User: The target is a plasmid stabilization protein from Saganbacteria.

Target sequence: MIYFFKPSFKRLFKKLQALKRDQVLEAIEALKIVLESKKSIEGLGLKLLSNNIWEIRSSLKDRIIFTFDDEIITFVLVGNHDEVKRYLKNL

Starting nanobody, numbered sequentially: QVQLQESGGGLVQAGGSLRLSCAASGSVSSDDLMGWYRQAPGKQREFVAISGEDEIYYAGSVKGRFTISRDNAKNTVYLQMNSLEPEDTAVYYCNVRTDFRNYWGQGTQVTVSA

Folding the sequences together gives this model.
């Protein structure tokens, strides 16, 4: 697996409060475990949105959007439900 | 839409070199991923190299022999292939990955004779 972080993700991550940043890092590590060991992890909320676009939860309110195909994982967004919905609407 | 045009494939003797080019047209930014895959007859398409804005990654089988580079002003990605071996014989595909779309070229044949 090859992991990339888009500048959009980096900017959004940097704006998060410290607790939320920690939750995002924990969710990303959990995702890596799921993808590499194929073990399920409760509360991750891994969900296919469309084609190669996926979502996991970093908290009750926050989501991480990434793409996955051809063994490449690219993190694109992090934010709450409304922020993510607005970004995806502009696709 | 992104359209990709590969060039630079051909026939070369083992130990030789080739340079592949892929020009992208349409909506491509410097932070999009540009890379190369290859497919030998009877095999699955395999990863060769990919370049992001700050990161470059190679498949283990080509590391040290192949070099990816890009010219963002021309939206063009290059693959310099040195010390070519018969096992490198394949169709080489250009790949561009935007935020949510994945684009492929038609491929260029590289044939390495013993």
């Amino acid at each position: 697996m090859i992991y990339f972080f888009k500048p959009s993700f980096k900017r959004l991550f940097k704006k998060l409060q410290a607790l939320k940043r920690d939750q995002v890092l924990e969710a990303i590590e959990a995702l890596k475990i799921v993808l590499e060991s194929k073990k399920s992890i409760e509360g991750l909320g891994l969900k296919l949105l469309s084609n190669n676009i996926w979502e996991i939860r970093s908290s009750l309110k926050d989501r991480i959007i990434f793409t996955f195909d051809d063994e490449i994982i690219t993190f694109v967004l992090v934010g709450n439900h409304d922020e993510v919905k607005r970004y995806l609407k502009n696709l | 839409q992104v359209q990709l045009q590969e060039s630079g494939g051909g026939l070369v003797q083992a130990g030789g070199s080739l340079r592949l080019s892929c020009a992208a047209s349409g909506s491509v930014s410097s932070d999009d991923l540009m890379g190369w895959y290859r497919q030998a007859p009877g095999k699955q398409r395999e990863f060769v190299a990919i370049s992001g804005e700050d990161e470059i990654y190679y498949a283990g089988s080509v590391k040290g022999r192949f070099t990816i580079s890009r010219d963002n002003a021309k939206n063009t990605v290059y693959l310099q292939m040195n010390s070519l071996e018969p096992e490198d014989t394949a169709v080489y595909y250009c790949n561009v990955r935007t935020d949510f779309r994945n684009y492929w070229g038609q491929g260029t044949q590289v044939t390495v004779s013993a």

All structures and binding effects discussed here are computed, not measured.

Indicate whether Tyr57Leu with Asp99Leu raises, lowers or preserves predicted binding.

Expert: It lowers it sharply. In the parent, CDR2's Tyr57 rests on target Ile2, while CDR3's Asp99 forms a salt bridge with target Lys6 and a hydrogen bond to Tyr87. Leucine can make neither polar bond, which may explain the drop, but the mutant has no reliable pose to examine.

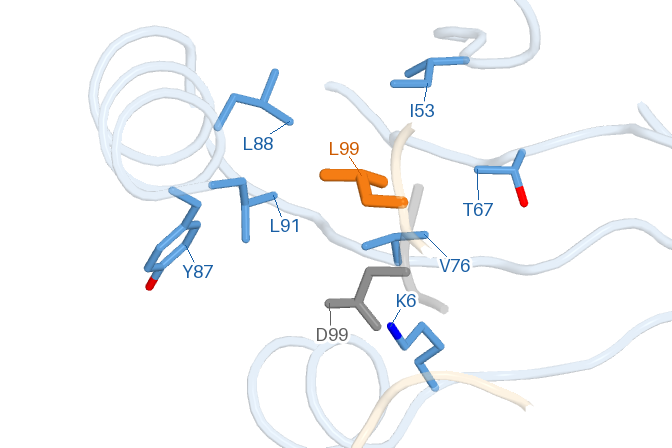
Asp99Leu near target Lys6, Val76 and Tyr87, with the old side chain gray, the new one orange and target residues blue. Each close-up shows one of several predicted models, with close polar atoms joined by dashes; the discussion ignores those that don't recur across predictions.

User: Determine whether Asp99Tyr with Asn102Leu retains, exceeds or falls short of the parent's predicted binding.

Expert: It falls far short, with no dependable placement. Position 99 again loses its charge, and CDR3's Asn102 can no longer hydrogen-bond to target Asp69. These polar partners probably matter, though their contributions cannot be separated.

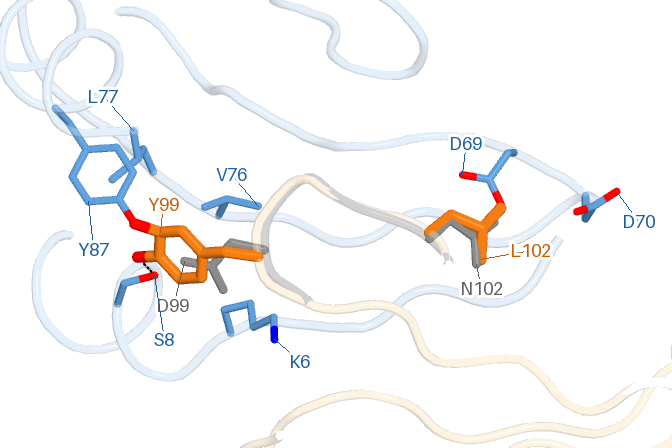
Asp99Tyr and Asn102Leu with target Lys6, Asp69, Asp70 and Tyr87.

User: Is the Ile50Glu, Phe100Tyr mutant predicted to bind worse?

Expert: Yes, much worse, and its pose is uncertain. CDR2's Ile50 lies against target Phe4, and CDR3's Phe100 sits among target Ile53, Thr67, Val76, Tyr87, Leu88 and Leu91. Both substitutions bring polar groups to largely hydrophobic surfaces, where shedding water could be costly.

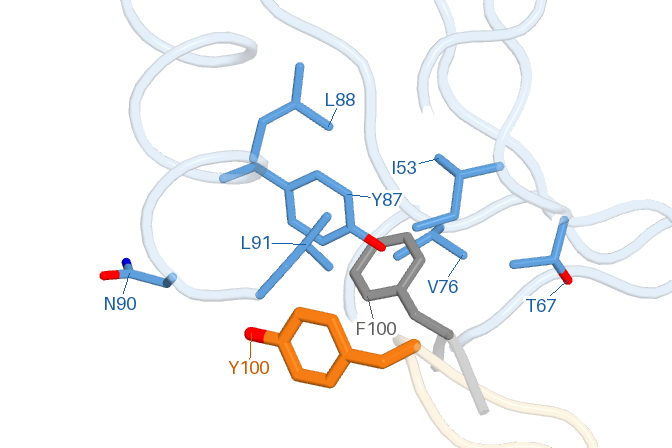
Phe100Tyr among target Ile53, Val76, Tyr87 and Leu91.

User: Does Gly52His with Phe100Ala strengthen or weaken the modelled complex?

Expert: It strengthens it, and this mutant becomes the parent. In CDR2, Gly52 only grazed target Phe4, whereas histidine packs against it. Ala100 gives up the hydrophobic patch and merely brushes target Asn51 and Asn52. Binder Arg97 also loses its salt bridge to target Asp69 while packing against Asp70. The new ring contact may outweigh these losses, but neither substitution is isolated.

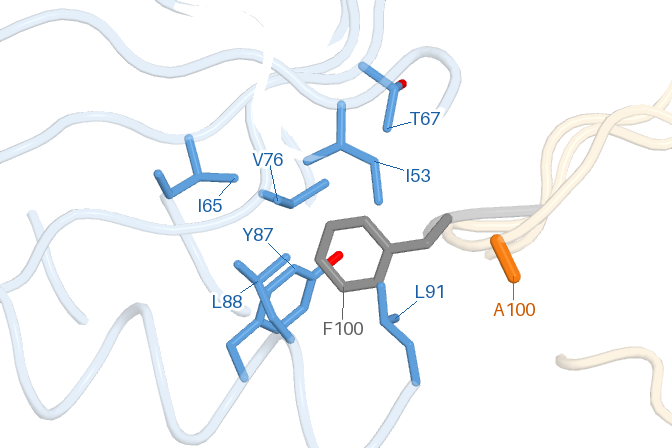
Phe100Ala beside target Ile53, Val76, Tyr87 and Leu91.

User: Might His52Arg with Arg97His be expected to bind more poorly?

Expert: Yes, far poorer binding is expected, and no clear pose emerges. CDR3's Arg97 pairs with target Asp70, hydrogen-bonds to the Asp69 backbone and touches Ile72. Histidine, shorter and mostly neutral, is unlikely to reproduce that. Arg52 also replaces the ring against target Phe4 with a positive charge near Lys6.

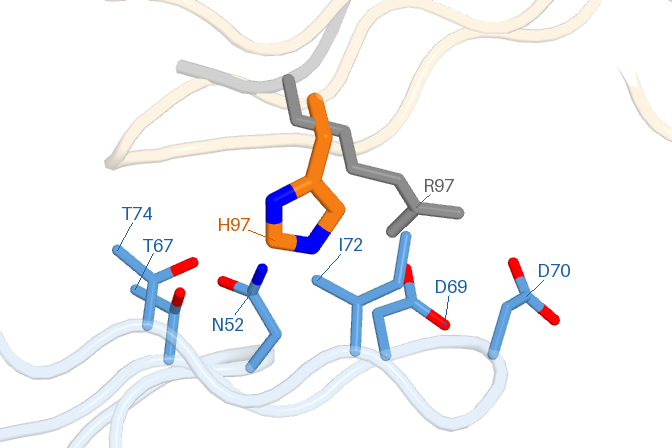
Arg97His with target Asp69, Asp70 and Ile72.

User: Indicate whether His52Tyr with Arg97Lys raises, lowers or preserves predicted binding.

Expert: It lowers it greatly. Tyrosine puts a larger ring where His52 meets target Phe4, and lysine keeps the charge facing target Asp70 but offers fewer hydrogen-bond donors. Without a trustworthy pose, this mutant alone cannot show which matters.

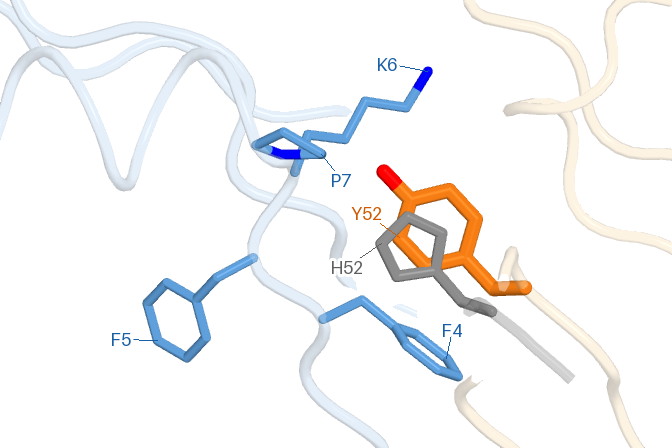
His52Tyr beside target Phe4, Phe5, Lys6 and Pro7.

User: Determine whether Tyr57Phe with Arg97Lys retains, exceeds or falls short of the parent's predicted binding.

Expert: It exceeds it, and both substitutions carry forward. Phe57 covers target Ile2 and Phe4 as tyrosine did. Lys97 loses the bond to the target's Asp69 backbone but keeps the Asp70 salt bridge and Ile72 contact. Binder Asn102 and Trp104 now pack against target Asp69 and Asp70 respectively, perhaps because the slimmer lysine leaves room. With lysine tolerated here, His52Tyr looks the likelier cause of the previous drop.

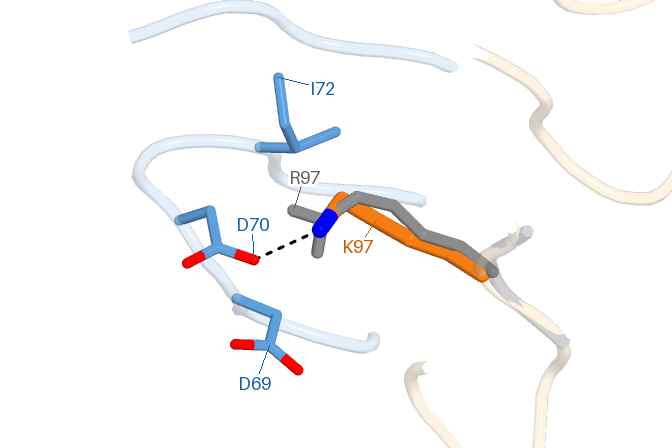
Arg97Lys with target Asp69, Asp70 and Ile72.

User: Is the Glu55Ile, Lys97Tyr mutant predicted to bind worse?

Expert: Yes, much worse, with no settled pose. CDR2's Glu55 lies against target Phe4, a contact isoleucine could in principle supply. Tyr97, however, cannot form the salt bridge with target Asp70, making it the more obvious suspect.

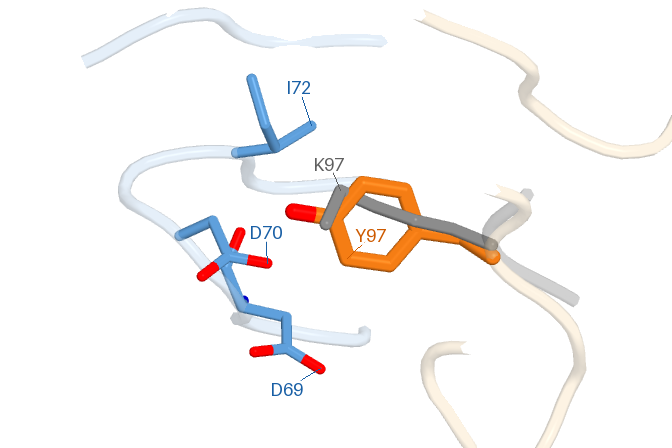
Lys97Tyr, overlaid on the parent's pose, with target Asp69, Asp70 and Ile72.

User: Does His52Phe with Lys97Arg strengthen or weaken the modelled complex?

Expert: It weakens it. Phe52 reaches beyond target Phe4 to Phe5 and Lys6, and Arg97 regains the bond to the target's Asp69 backbone. Yet binder Tyr37, Glu55 and Asn102 lose their packing against target Asp70, Phe4 and Asp69 respectively. The bulkier pair may gain local contacts at the expense of the surrounding fit.

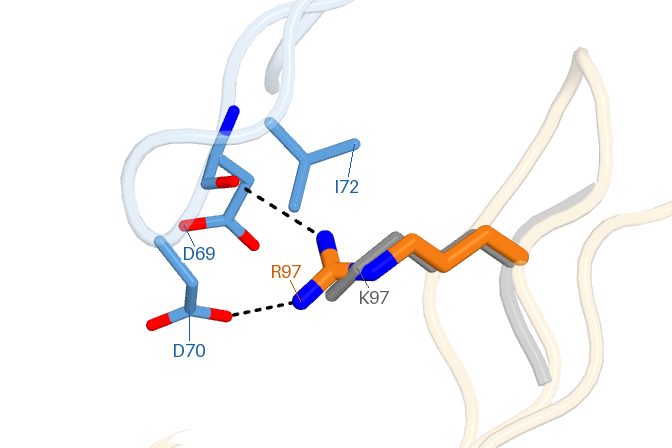
Lys97Arg with target Asp69, Asp70 and Ile72.

User: Might His52Tyr with Glu53Ser be expected to bind more poorly?

Expert: Yes, much poorer binding is expected. Tyr52 packs along target Phe4, Phe5 and Lys6 and hydrogen-bonds to the backbone of the last two. But CDR2's Ser53 loses the contact glutamate made with target Pro7, and binder Glu55 leaves Phe4. That also happened with Phe52, suggesting that a larger ring here displaces its neighbors.

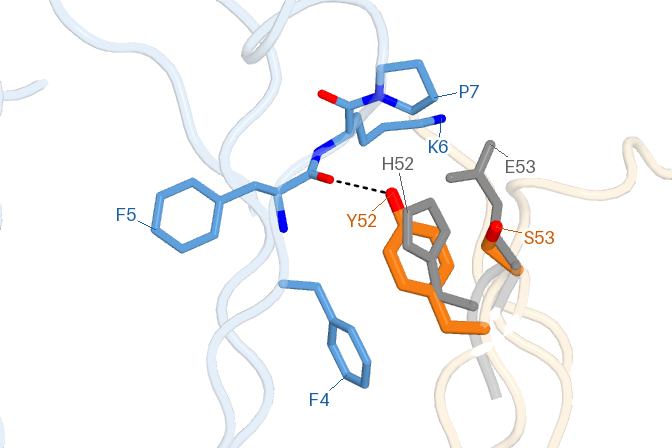
His52Tyr and Glu53Ser with target Phe4, Phe5, Lys6 and Pro7.

User: Indicate whether Asp32Leu with Ala100Lys raises, lowers or preserves predicted binding.

Expert: It lowers it sharply, leaving the pose unresolved. Leucine removes the salt bridge between CDR1's Asp32 and target Lys6. Lys100 replaces a small side chain that hardly touches the target with a long, charged one near its hydrophobic patch. Either could be costly.

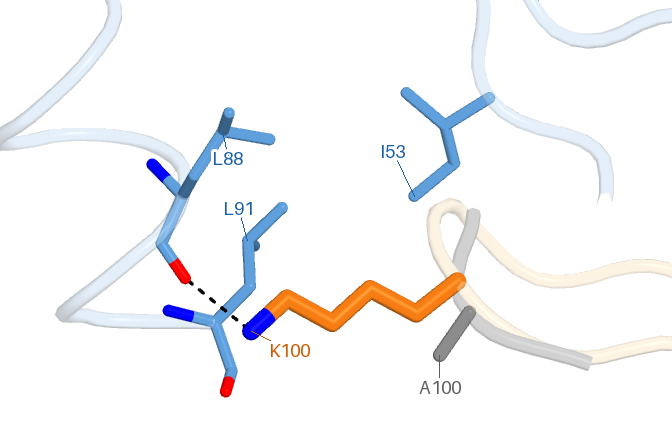
Ala100Lys near target Ile53, Leu88 and Leu91.

User: Determine whether Asp31Leu with Leu33Ile retains, exceeds or falls short of the parent's predicted binding.

Expert: It falls far short and cannot be placed reliably. CDR1's Asp31 touches target Pro7 and holds Lys6 through a salt bridge and a backbone hydrogen bond. Leucine removes the charge, while isoleucine, branching closer to the backbone, may fit target Phe4 less well than Leu33 does.

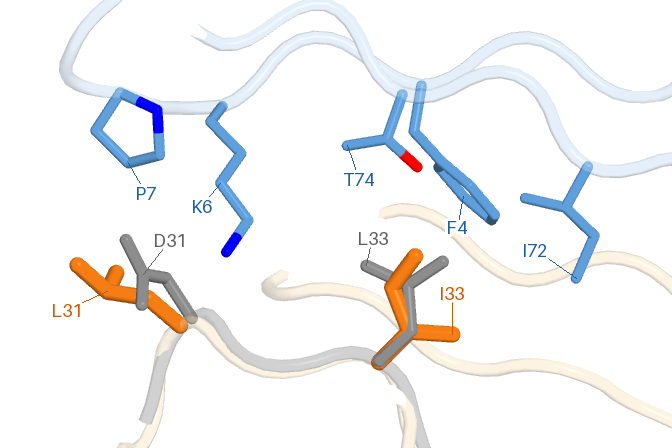
Leu33Ile and Asp31Leu with target Phe4, Lys6 and Pro7.

User: Is the Glu53Asp, Phe57Leu mutant predicted to bind worse?

Expert: Yes, much worse. The shorter Asp53 scarcely reaches target Pro7, while Leu57 still meets target Ile2 and Phe4 but without a flat ring. Binder Asp31 loses its salt bridge to target Lys6, and binder Ile50 its contact with Ile72. Two smaller side chains seem to loosen the wider interface.

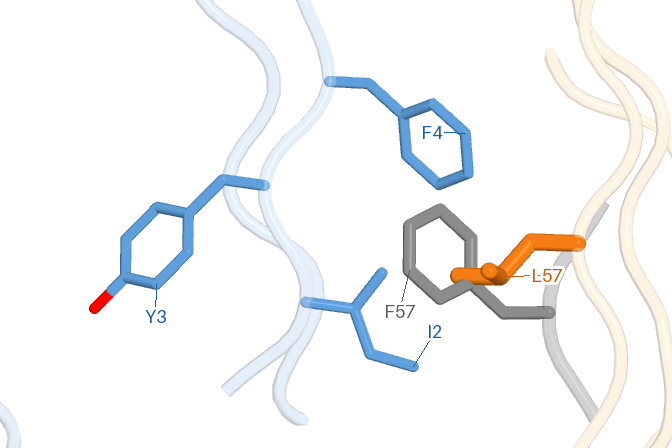
Phe57Leu against target Ile2, Tyr3 and Phe4.

User: Does Asp31Gln with Phe57Tyr strengthen or weaken the modelled complex?

Expert: It weakens it. Gln31 keeps the backbone hydrogen bond to target Lys6 and the contact with Pro7, but loses the salt bridge and packing with Lys6. Tyr57 touches target Ile2 and Phe4 just as phenylalanine did, so the missing charge is the likelier cause.

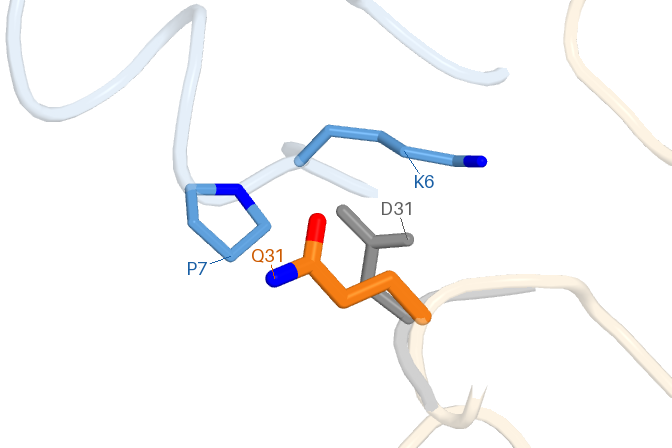
Asp31Gln beside target Lys6 and Pro7.

User: Might Leu33Glu with Phe57Gln be expected to bind more poorly?

Expert: Yes, far poorer binding is expected, with no convincing pose. The parent's Leu33 and Phe57 both cover target Phe4, and Phe57 also covers Ile2. Making both polar probably strips away hydrophobic packing that holds the nanobody on this strand.

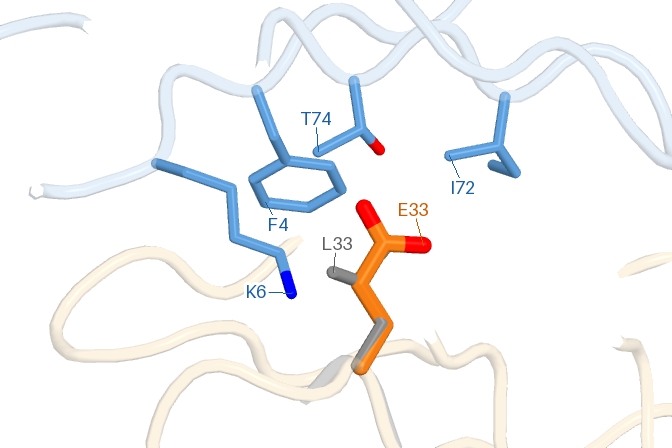
Leu33Glu, overlaid on the parent's pose, with target Phe4, Lys6 and Ile72.

User: Indicate whether Phe57His with Ala100Phe raises, lowers or preserves predicted binding.

Expert: It lowers it. His57 still meets target Ile2 and Phe4, Phe100 returns to the patch around target Ile53, Val76 and Leu91, and binder Tyr37 gains a hydrogen bond to the target's Asp70 backbone. However, binder Asp31 loses its salt bridge to Lys6, Glu53 its contact with Pro7, and Asp99 its bond to Tyr87. Filling the patch may pull the binder off these partners, though the more polar ring at 57 could also contribute.

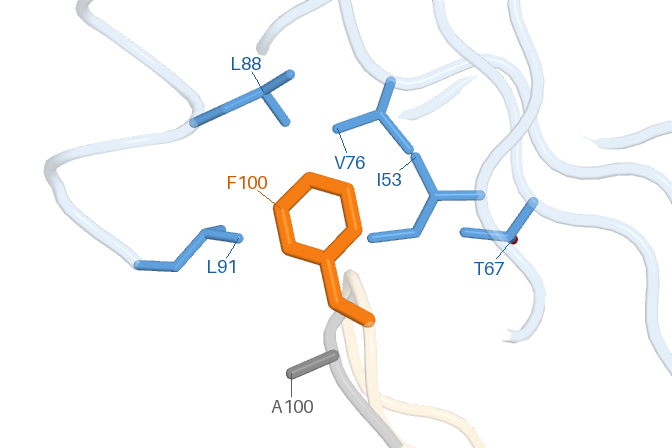
Ala100Phe among target Ile53, Thr67, Val76, Leu88 and Leu91.

User: Determine whether Asp31Gln with Ile50Met retains, exceeds or falls short of the parent's predicted binding.

Expert: It falls short. Met50 keeps isoleucine's contacts with target Phe4 and Ile72, but Gln31 now touches only Pro7. Binder His52 gains contact with target Lys6, and Tyr37 bonds to the Asp70 backbone, apparently without compensating. Both Gln31 mutants fare worse, which points to the value of aspartate's salt bridge.

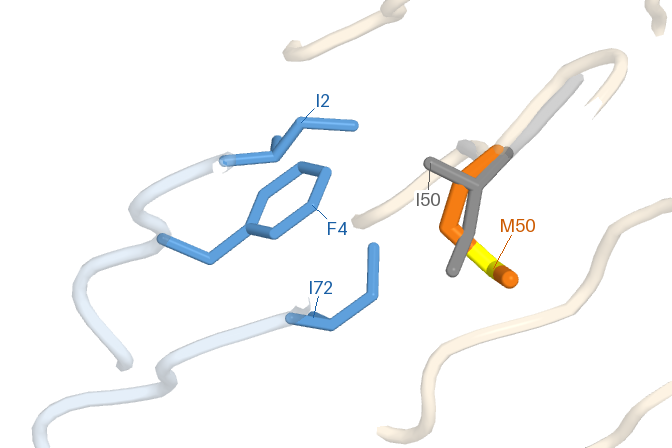
Ile50Met with target Ile2, Phe4 and Ile72.

User: Is the Glu53Phe, Phe57Tyr mutant predicted to bind worse?

Expert: No, better, and it becomes the parent. Phe53 packs on target Pro7 as glutamate did, and Tyr57 keeps the contacts with target Ile2 and Phe4, while binder Asp31 slips off Pro7. The contacts alone do not explain the gain. Aromatic rings often stack well on proline, so Phe53 is a plausible source, but it is not tested alone.

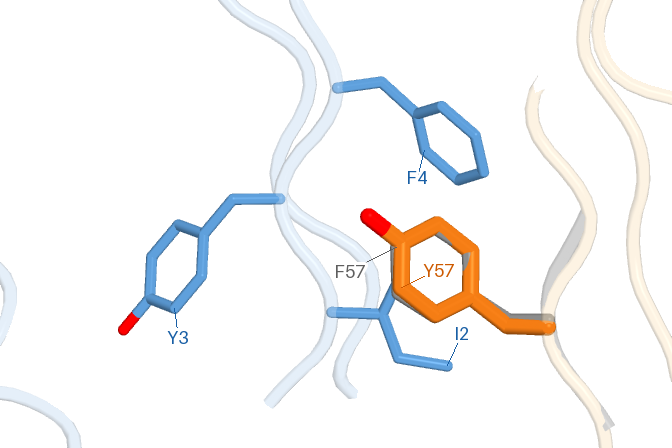
Phe57Tyr against target Ile2, Tyr3 and Phe4.

User: Which design is best overall, and what does this target want from a binder?

Expert: That last mutant is best, with a confidently modelled interface and far better predicted binding than the start. It carries Gly52His, Glu53Phe, Arg97Lys and Phe100Ala, with position 57 back to tyrosine.

Final sequence: QVQLQESGGGLVQAGGSLRLSCAASGSVSSDDLMGWYRQAPGKQREFVAISHFDEIYYAGSVKGRFTISRDNAKNTVYLQMNSLEPEDTAVYYCNVKTDARNYWGQGTQVTVSA

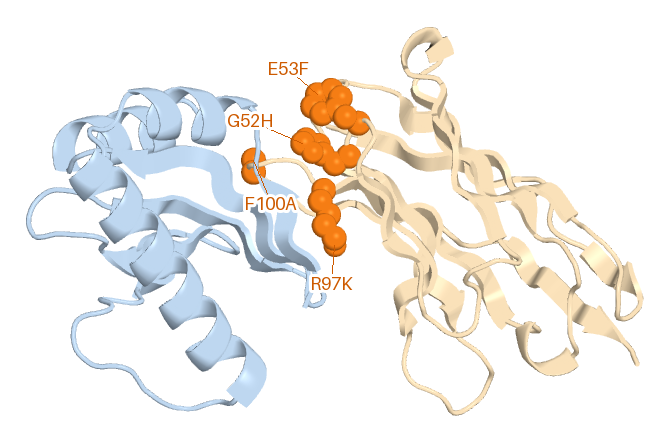
The final complex, with the target pale blue, the binder pale orange and side chains that differ from the start as orange spheres.

The predictions favor hydrophobic cover for target Ile2 and Phe4, supplied by binder Leu33, Phe47, Ile50 and a phenylalanine or tyrosine at 57. Histidine suits position 52, beside target Phe4, and position 53 seems to need enough reach to meet target Pro7, as phenylalanine has.

Around that core, they favor complementary charges. Binder Asp31 and Asp99 pair with target Lys6, and Asp99 also bonds to Tyr87. Position 97 calls for a positive side chain facing target Asp70, with lysine in the best design, supported by binder Tyr37, Asn102 and Trp104. Position 100 can stay small.

They disfavor removing those charges, making binder positions 33, 50 or 57 polar, enlarging the ring at 52, and adding contacts that cost established ones. Because the substitutions come in pairs, each single-position preference remains an inference.